The target is dihydropteridine reductase from Dictyostelium discoideum.

Target sequence: MSKNILVLGGSGALGAEVVKFFKSKSWNTISIDFRENPNADHSFTIKDSGEEEIKSVIEKINSKSIKVDTFVCAAGGWSGGNASSDEFLKSVKGMIDMNLYSAFASAHIGAKLLNQGGLFVLTGASAALNRTSGMIAYGATKAATHHIIKDLASENGGLPAGSTSLGILPVTLDTPTNRKYMSDANFDDWTPLSEVAEKLFEWSTNSDSRPTNGSLVKFETKSKVTTWTNL

Starting minibinder, 67 residues: SEELVAYLKQDPEFRVLLNNVRMPIQVGAPDDSVEKQADLLSDFLSKKYGLSDAQIKEVIRIGLAQQ

Here is the predicted structure of the unmutated complex.
């Protein structure tokens, strides 16, 4: 039987690479995003991560009798600002919508669609392990994401039995758009998106390779070598 | 154009907007948030300083390389 992966944020830079990588490994790929991913075997579009849209997409996936072996939330974004910024409250709303509602939607999708023993992964941020005073809303929403990962690892968190709940915490990702704007950077210190996808695949296919349930896993690249650290 | 960037760095708003382009890269944002931030900086440079698209591209490249 084919294995299934569901990627929330499957049309973004990280999410599209994850979809592409798992498809290259003969997994069935499911993408949920604001726009279609034509490379996914199933692509669902949503208007937001609100209750109506998320319940509807879960029903559509259930109507196809699809359960998933791996779930990844690759959704999320960035905006800056401290408390005195004129745009601060706009940043708060944007960061809650992009980073926190997507994390809660992910938890509900995982509870409904993940197979027993499945892998559930949210994207956190290494920066949010400490204060983020110049990007308060970003840091707060990513810290909340880290908390959700830990709650989902508990017996009463609501994921199916035997699930592994993990956070991946990037530092700098090597994307075409990032290269466009920092073209003079040392790209050997940026983590290739394919390496992230490959790690997720390793955890998906070999449950003994998984960090402890509830782990936050920081990754950082130096001179083309990526270090994965369980926190 | 390093002289132009040095002049622009005297403007605190330029420094904030330039840093906002850098930060989504440095924190590993999984989407193209850097593009949105670059658009905001580009709009600022065009409206306040009258820079052409070519000048804006070069200012951003040089500004990000210097930090």
């Amino acid at each position: 039987m084919s294995k299934n992966i569901l990627v929330l944020g499957g049309s973004g830079a990280l999410g599209a690479e994850v979809v592409k990588f798992f498809k290259s490994k003969s997994w069935n790929t499911i993408s949920i995003d604001f726009r279609e991913n034509p490379n996914a075997d199933h692509s669902f579009t949503i208007k937001d991560s609100g209750e109506e849209e998320i319940k509807s997409v879960i029903e559509k996936i259930n109507s196809k009798s699809i359960k998933v072996d791996t779930f990844v939330c690759a959704a999320g974004g960035w905006s800056g600002g401290n408390a005195s910024s004129d745009e601060f409250l706009k940043s708060v709303k944007g960061m809650i919508d992009m980073n926190l509602y997507s994390a809660f939607a992910s938890a509900h999708i995982g509870a409904k669609l993940l197979n027993q023993g499945g892998l559930f992964v949210l994207t956190g941020a290494s920066a949010a392990l400490n204060r983020t005073s110049g990007m308060i809303a970003y840091g707060a929403t990513k810290a909340a994401t880290h908390h959700i990962i830990k709650d989902l690892a508990s017996e009463n968190g609501g994921l199916p039995a035997g699930s592994t709940s993990l956070g991946i915490l990037p530092v700098t990702l090597d994307t075409p758009t990032n290269r466009k704007y920092m073209s003079d950077a040392n790209f050997d210190d940026w983590t290739p998106l394919s390496e992230v996808a490959e790690k997720l695949f390793e955890w998906s296919t070999n449950s003994d390779s998984r960090p402890t349930n509830g782990s936050l896993v920081k990754f950082e690249t130096k001179s083309k070598v990526t270090t994965w650290t369980n926190l | 154009s390093e002289e132009l960037v040095a002049y622009l760095k005297q403007d605190p708003e330029f420094r904030v907007l330039l840093n906002n382009v850098r930060m989504p890269i440095q924190v590993g944002a999984p989407d193209d948030s850097v593009e949105k931030q670059a658009d905001l900086l580009s709009d600022f440079l065009s409206k306040k300083y009258g820079l052409s698209d070519a000048q804006i591209k070069e200012v951003i490249r040089i500004g990000l390389a210097q930090q």

All structures and binding outcomes described here are computed predictions, and none has been measured.

The first round makes Q26E in helix 2 of the binder, and the variant's predicted affinity for the target is maintained. The glutamine only grazes target V171 and T172, and the glutamate does the same while also brushing target M182, against which binder R22 now rests. A side chain so lightly engaged seems able to take a charge without consequence. The starting design remains the parent.

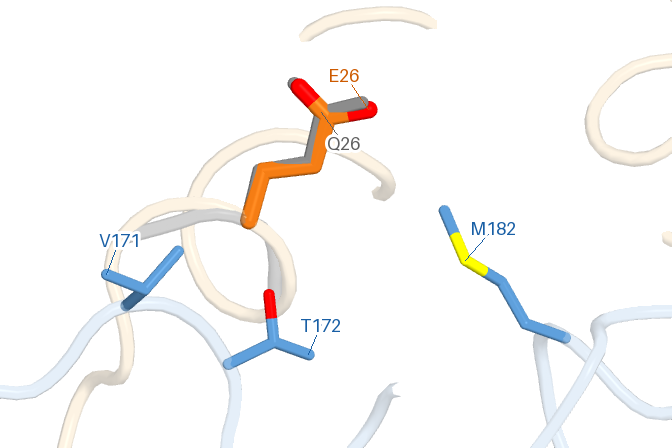
Q26E, with the old side chain in gray, the new one in orange, and target V171, T172 and M182 in blue. Dashes in these pictures mark polar contacts in a single prediction; a bond that most other predictions lack is treated as absent in the text.

In the second round, S33E in helix 3 probably improves binding, according to the prediction. The serine lies against target W78 and hydrogen bonds to its backbone; the glutamate keeps both interactions and also reaches target G77. Elsewhere, binder M23 and A29 gain contact with target G134 and W78, respectively, and binder D31 forms a hydrogen bond to target T175. In exchange, binder I25 leaves target W190, binder V27 leaves target A127, and binder P30 loses its backbone hydrogen bond with target L14. The gain may come from a fuller fit to the target's W78 loop, where glycine leaves the backbone accessible to a polar group, or from the wider resettling. S33E is carried forward.

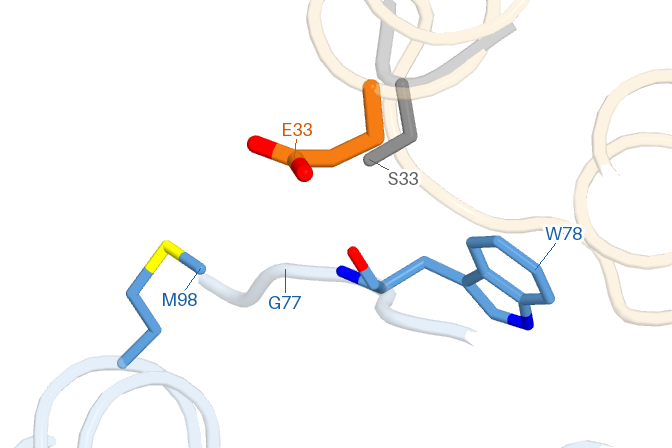
S33E beside target G77, W78 and M98.

Q26E+V27T, applied to helix 2 of this parent in the third round, yields a binder predicted to be equivalent to it. Binder E26 again only skims the target. Threonine, branched like valine and similar in size, takes over its contacts with target M135 and Y138, which may explain why the added hydroxyl is tolerated. Binder M23 loses contact with target G134 at no evident cost. Neither substitution is kept.

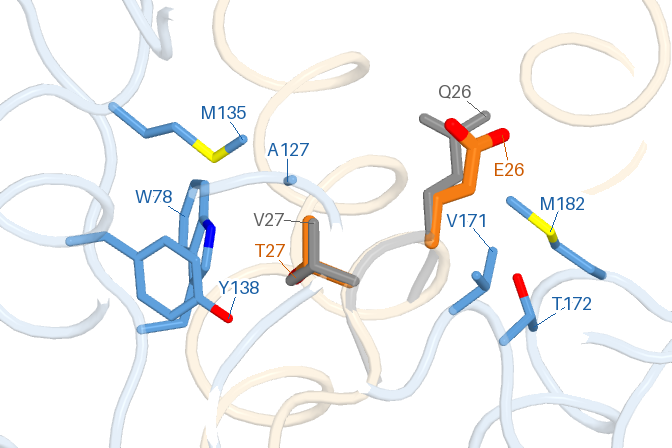
Q26E+V27T among target residues including M135, Y138, V171 and T172.

The fourth round pairs I25Q in helix 2 with E33I in helix 3, and predicted binding with I25Q+E33I worsens sharply. In the parent, I25 sits against target N178 and M182, while E33 contacts target G77 and W78 and bonds to the latter's backbone. The variant cannot be placed reliably on the target, so its contacts are unknown. Glutamine makes a nonpolar contact polar, and isoleucine cannot form a side-chain hydrogen bond, so either change could be responsible. The parent is retained.

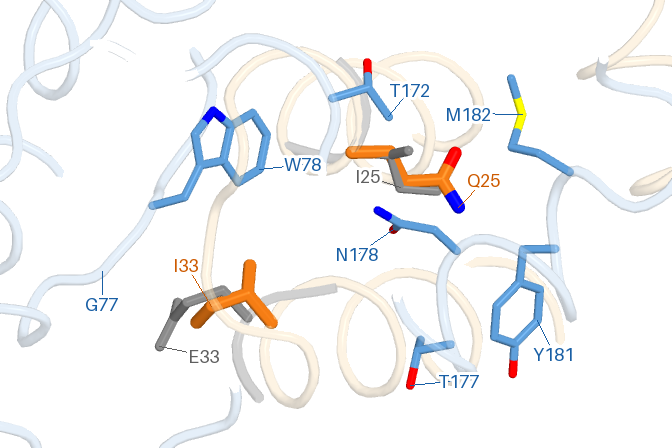
I25Q+E33I with target residues including G77, W78, N178 and M182.

With N20Y+P30Y in place in the fifth round, the target is predicted to be engaged far worse than by the parent. In binder helix 2, Y20 keeps the asparagine's contact with target W78, adds target G80 and hydrogen bonds to the backbone of target G81. In the following binder loop, P30 rests on target G76, whereas Y30 extends to target L14, A74, T123 and L173 and bonds to the A74 backbone. Some neighbouring contacts are gained too, but binder A29 comes off target W78 and binder D31 off target T175. New contacts therefore need not mean a better design. Replacing a rigid proline with a bulky ring may distort the loop, although this round does not separate the two substitutions. Both are discarded.

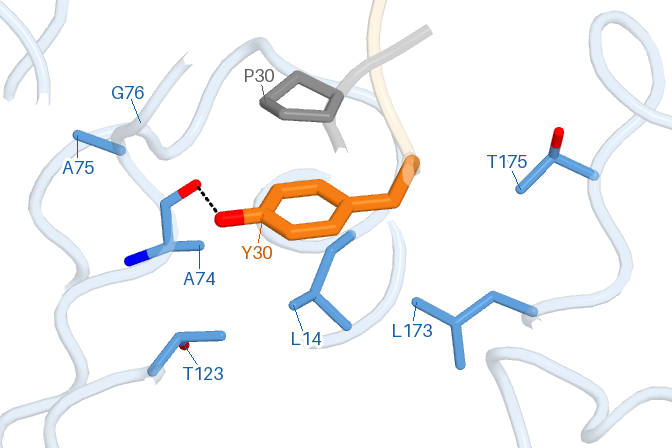
P30Y with target residues including L14, A74, G76, T123 and L173.

The sixth round introduces P24A+Q26E in helix 2, and this variant's computed affinity for the target increases slightly. Alanine contacts target W78 as the proline does, and binder position 26 advances from a glancing contact to a backbone-to-backbone hydrogen bond with target T172. Binder V34 loses contact with target Y181, and binder E35 a hydrogen bond to target T177. Proline lacks an amide hydrogen and strains a helix, so its removal could let this segment settle, though the pair alone cannot establish that. Both substitutions join S33E in the new parent.

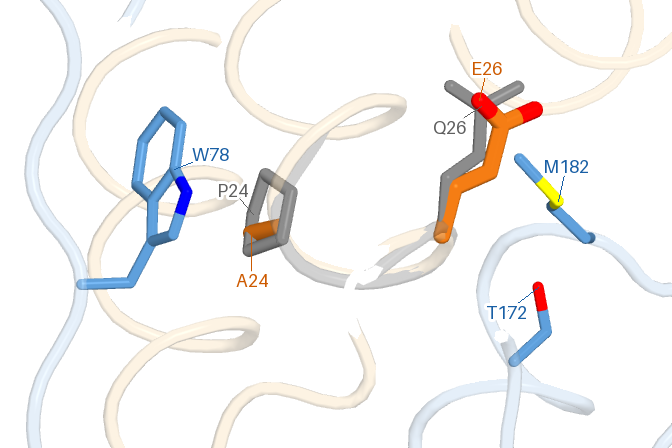
P24A+Q26E near target W78, T172 and M182.

The seventh round makes the reversion E26Q, which probably makes no difference to modelled binding. The backbone hydrogen bond with target T172 survives, while binder A65 gains contact with target D184 and binder M23 loses target M135. Because this variant keeps A24 without the glutamate, it points to P24A as the source of the preceding small gain. The parent keeps E26.

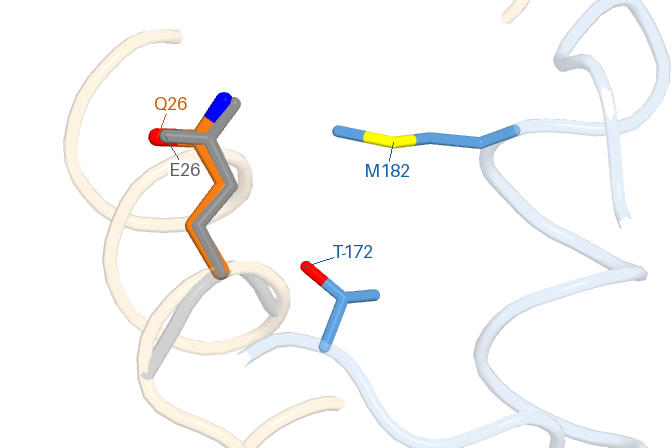
E26Q beside target T172 and M182.

N20F+A65K, applied in the eighth round, yields a binder expected to match the parent. In helix 2, phenylalanine extends the asparagine's contact with target W78 to target G80 and G81. In helix 4, lysine, like alanine, only brushes target D184 and forms no salt bridge despite the complementary charge. Tolerance of a ring at binder position 20 suggests that P30Y is the more damaging change in the fifth round, although phenylalanine lacks tyrosine's hydroxyl. The pair is not adopted.

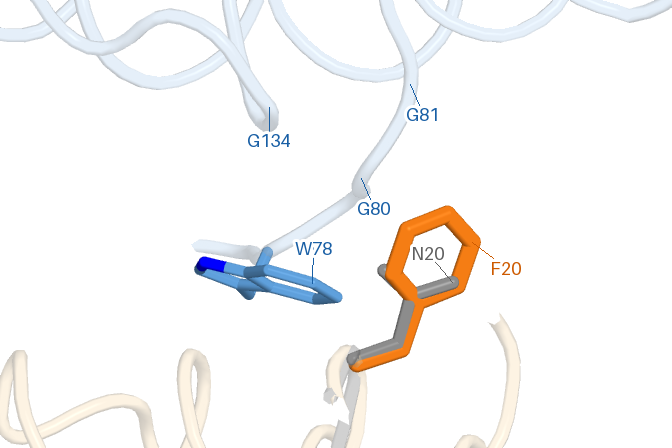
N20F with target W78, G80, G81 and G134.

In the ninth round, predicted binding with V27T alone holds. Threonine preserves the valine's contacts with target M135 and Y138 and adds a hydrogen bond to target W78, while the backbone bond between binder E26 and target T172 is lost. The new bond may merely offset that loss, or the cost of taking a hydroxyl out of water. Valine stays in the parent.

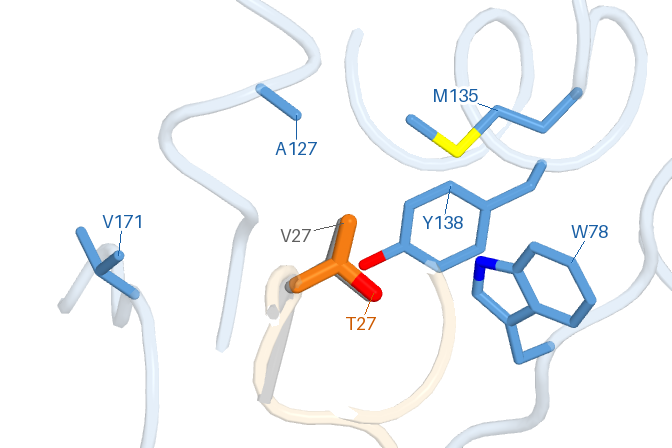
V27T among target W78, A127, M135, Y138 and V171.

With V27A in place in the tenth round, the modelled target is engaged slightly worse than by the parent. Alanine still touches target Y138 and bonds to it through the binder backbone, but no longer reaches target M135. Binder M23 also leaves that methionine, binder E26 loses its bond with target T172, and binder D31 fits less closely to target T175. A lone methyl group may give up some packing while offering no polar group in return. The substitution is dropped.

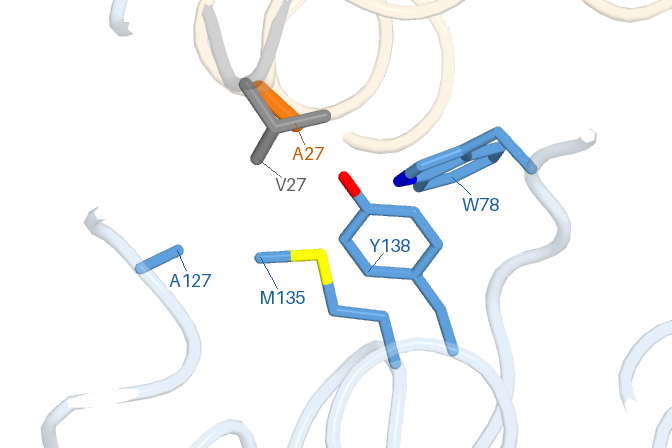
V27A with target W78, A127, M135 and Y138.

The eleventh round tests E26Y+I60Y, and the variant's predicted affinity is maintained. Binder Y26 keeps the backbone bond with target T172 and now leans on target V171. In helix 4, Y60 turns the isoleucine's marginal contact with target Y181 into fuller packing. Among other shifts, binder M23 and A29 lose target M135 and W78, respectively. The added aromatic surface brings no apparent net benefit, and the parent is unchanged.

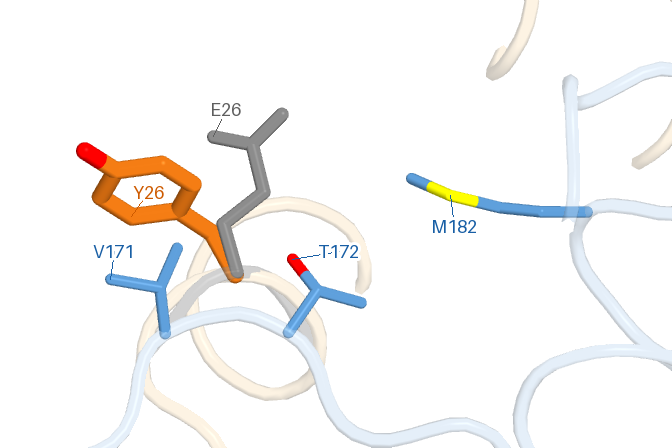
E26Y beside target V171, T172 and M182.

In the twelfth round, E33D probably improves predicted binding, though only slightly. Aspartate retains the glutamate's contact with target G77 and its hydrogen bond to the backbone of target W78, and restores packing against W78 that the current parent lacks. Binder P30 shifts from target G76 to G77, and binder V34 regains target Y181, while binder D31 loses packing on target T175 and a bond to target T177. The shorter side chain plausibly holds the same carboxylate against the target loop with less flexibility. E33D is carried forward.

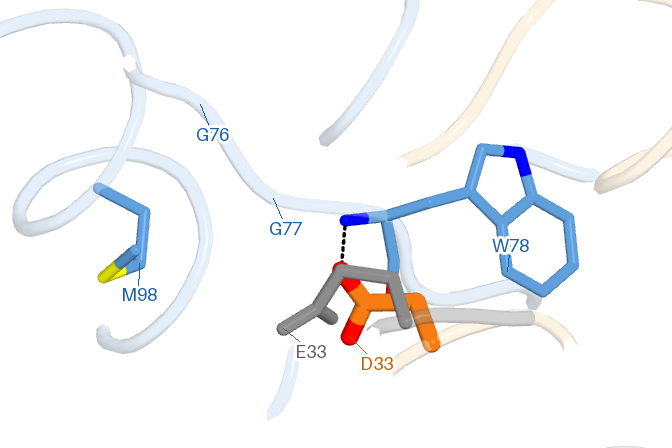
E33D beside target G76, G77, W78 and M98.

V34M, applied to helix 3 in the thirteenth round, yields what is predicted to be a far looser binder. Methionine contacts target T177 and Y181 just as valine does, so its partners alone do not explain the drop. Nearby, binder E26 loses its backbone bond with target T172, and the hydrogen bond from binder D31 moves from target T175 to T177. The longer side chain may fit poorly in a space suited to valine and displace the helix. The parent keeps V34.

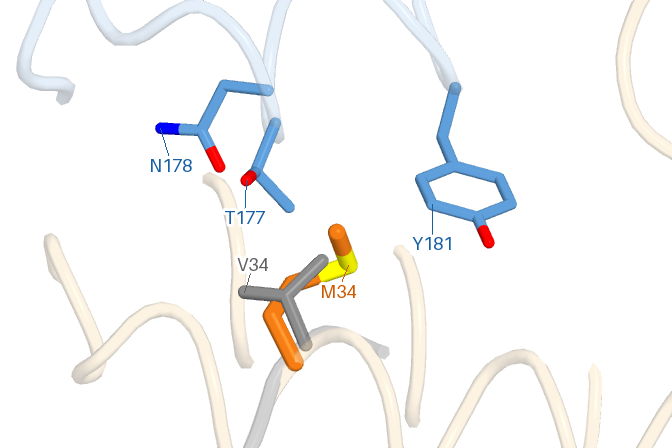
V34M with target T177, N178 and Y181.

The fourteenth round makes D31T at the start of helix 3, and computed binding holds. Threonine stays against target T177 but lacks the aspartate's hydrogen bond to target T175, while binder E35 gains one to target T177. The charge and the T175 bond thus appear dispensable, or at least replaceable. The substitution is not retained.

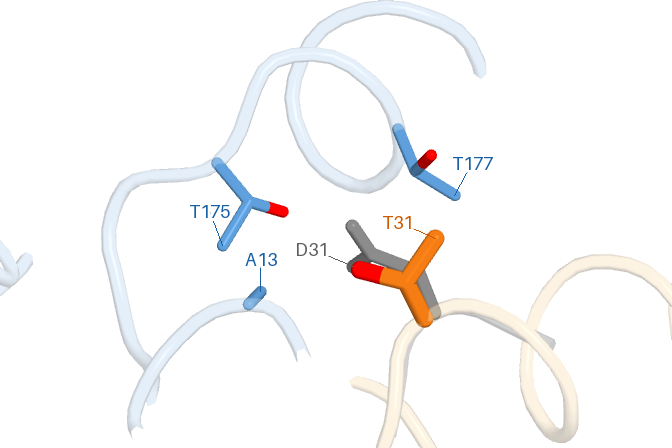
D31T near target A13, T175 and T177.

With V27S in place in the fifteenth round, the target is predicted to be engaged as well as by the parent. Like alanine, serine gives up target M135, keeps target Y138 and bonds to it through the binder backbone, and binder E26 again loses its bond with target T172. Reduced size alone therefore cannot account for the V27A result. The hydroxyl may compensate, but the contacts do not show how. The parent stands.

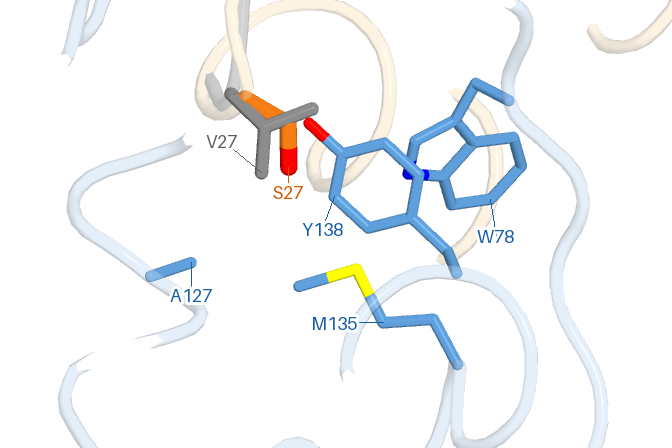
V27S with target W78, A127, M135 and Y138.

The best design overall is that of the twelfth round, which carries P24A+Q26E+S33D relative to the start. It is predicted to bind far better than the starting design, and its interface is modelled with confidence.

Final sequence: SEELVAYLKQDPEFRVLLNNVRMAIEVGAPDDDVEKQADLLSDFLSKKYGLSDAQIKEVIRIGLAQQ

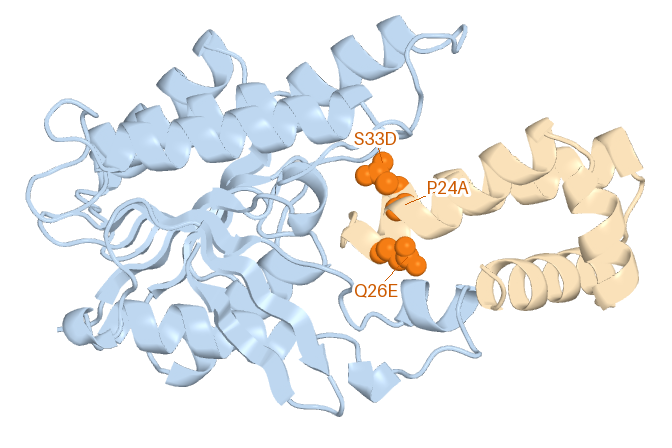
The whole final complex, with the target in pale blue, the binder in pale orange, and the side chains of P24A+Q26E+S33D as orange spheres.

The predictions favor a binder that surrounds target W78 and also covers the target surface from T177 to M182. Binder N20, M23, A24, A29, D33 and Q37 gather around the tryptophan, and the gains arise here. Position 33 does best with a carboxylate that can bond to the target backbone, with aspartate slightly ahead of glutamate, and position 24 appears slightly better as alanine than as proline. On the second surface, binder I25, V34, A38 and L64 supply aliphatic packing, with compact valine strongly preferred to methionine at position 34. Salt bridges from binder E35 and R61 to target K180 and D184, respectively, and a backbone bond from binder G28 to target V171 also feature in the model, although no substitution tests them.

Other binder positions are predicted to be permissive. Position 26 accepts glutamine, glutamate or tyrosine, consistent with bonding through its backbone; position 27 accepts valine, threonine or serine, with alanine slightly worse; and position 31 accepts aspartate or threonine. The predictions argue against V34M, against a polar residue at 25 combined with a nonpolar one at 33, and against N20Y+P30Y, in which the loop tyrosine is the likelier liability. Overall, they favor small adjustments of fit around target W78 over larger side chains that merely touch more of the target.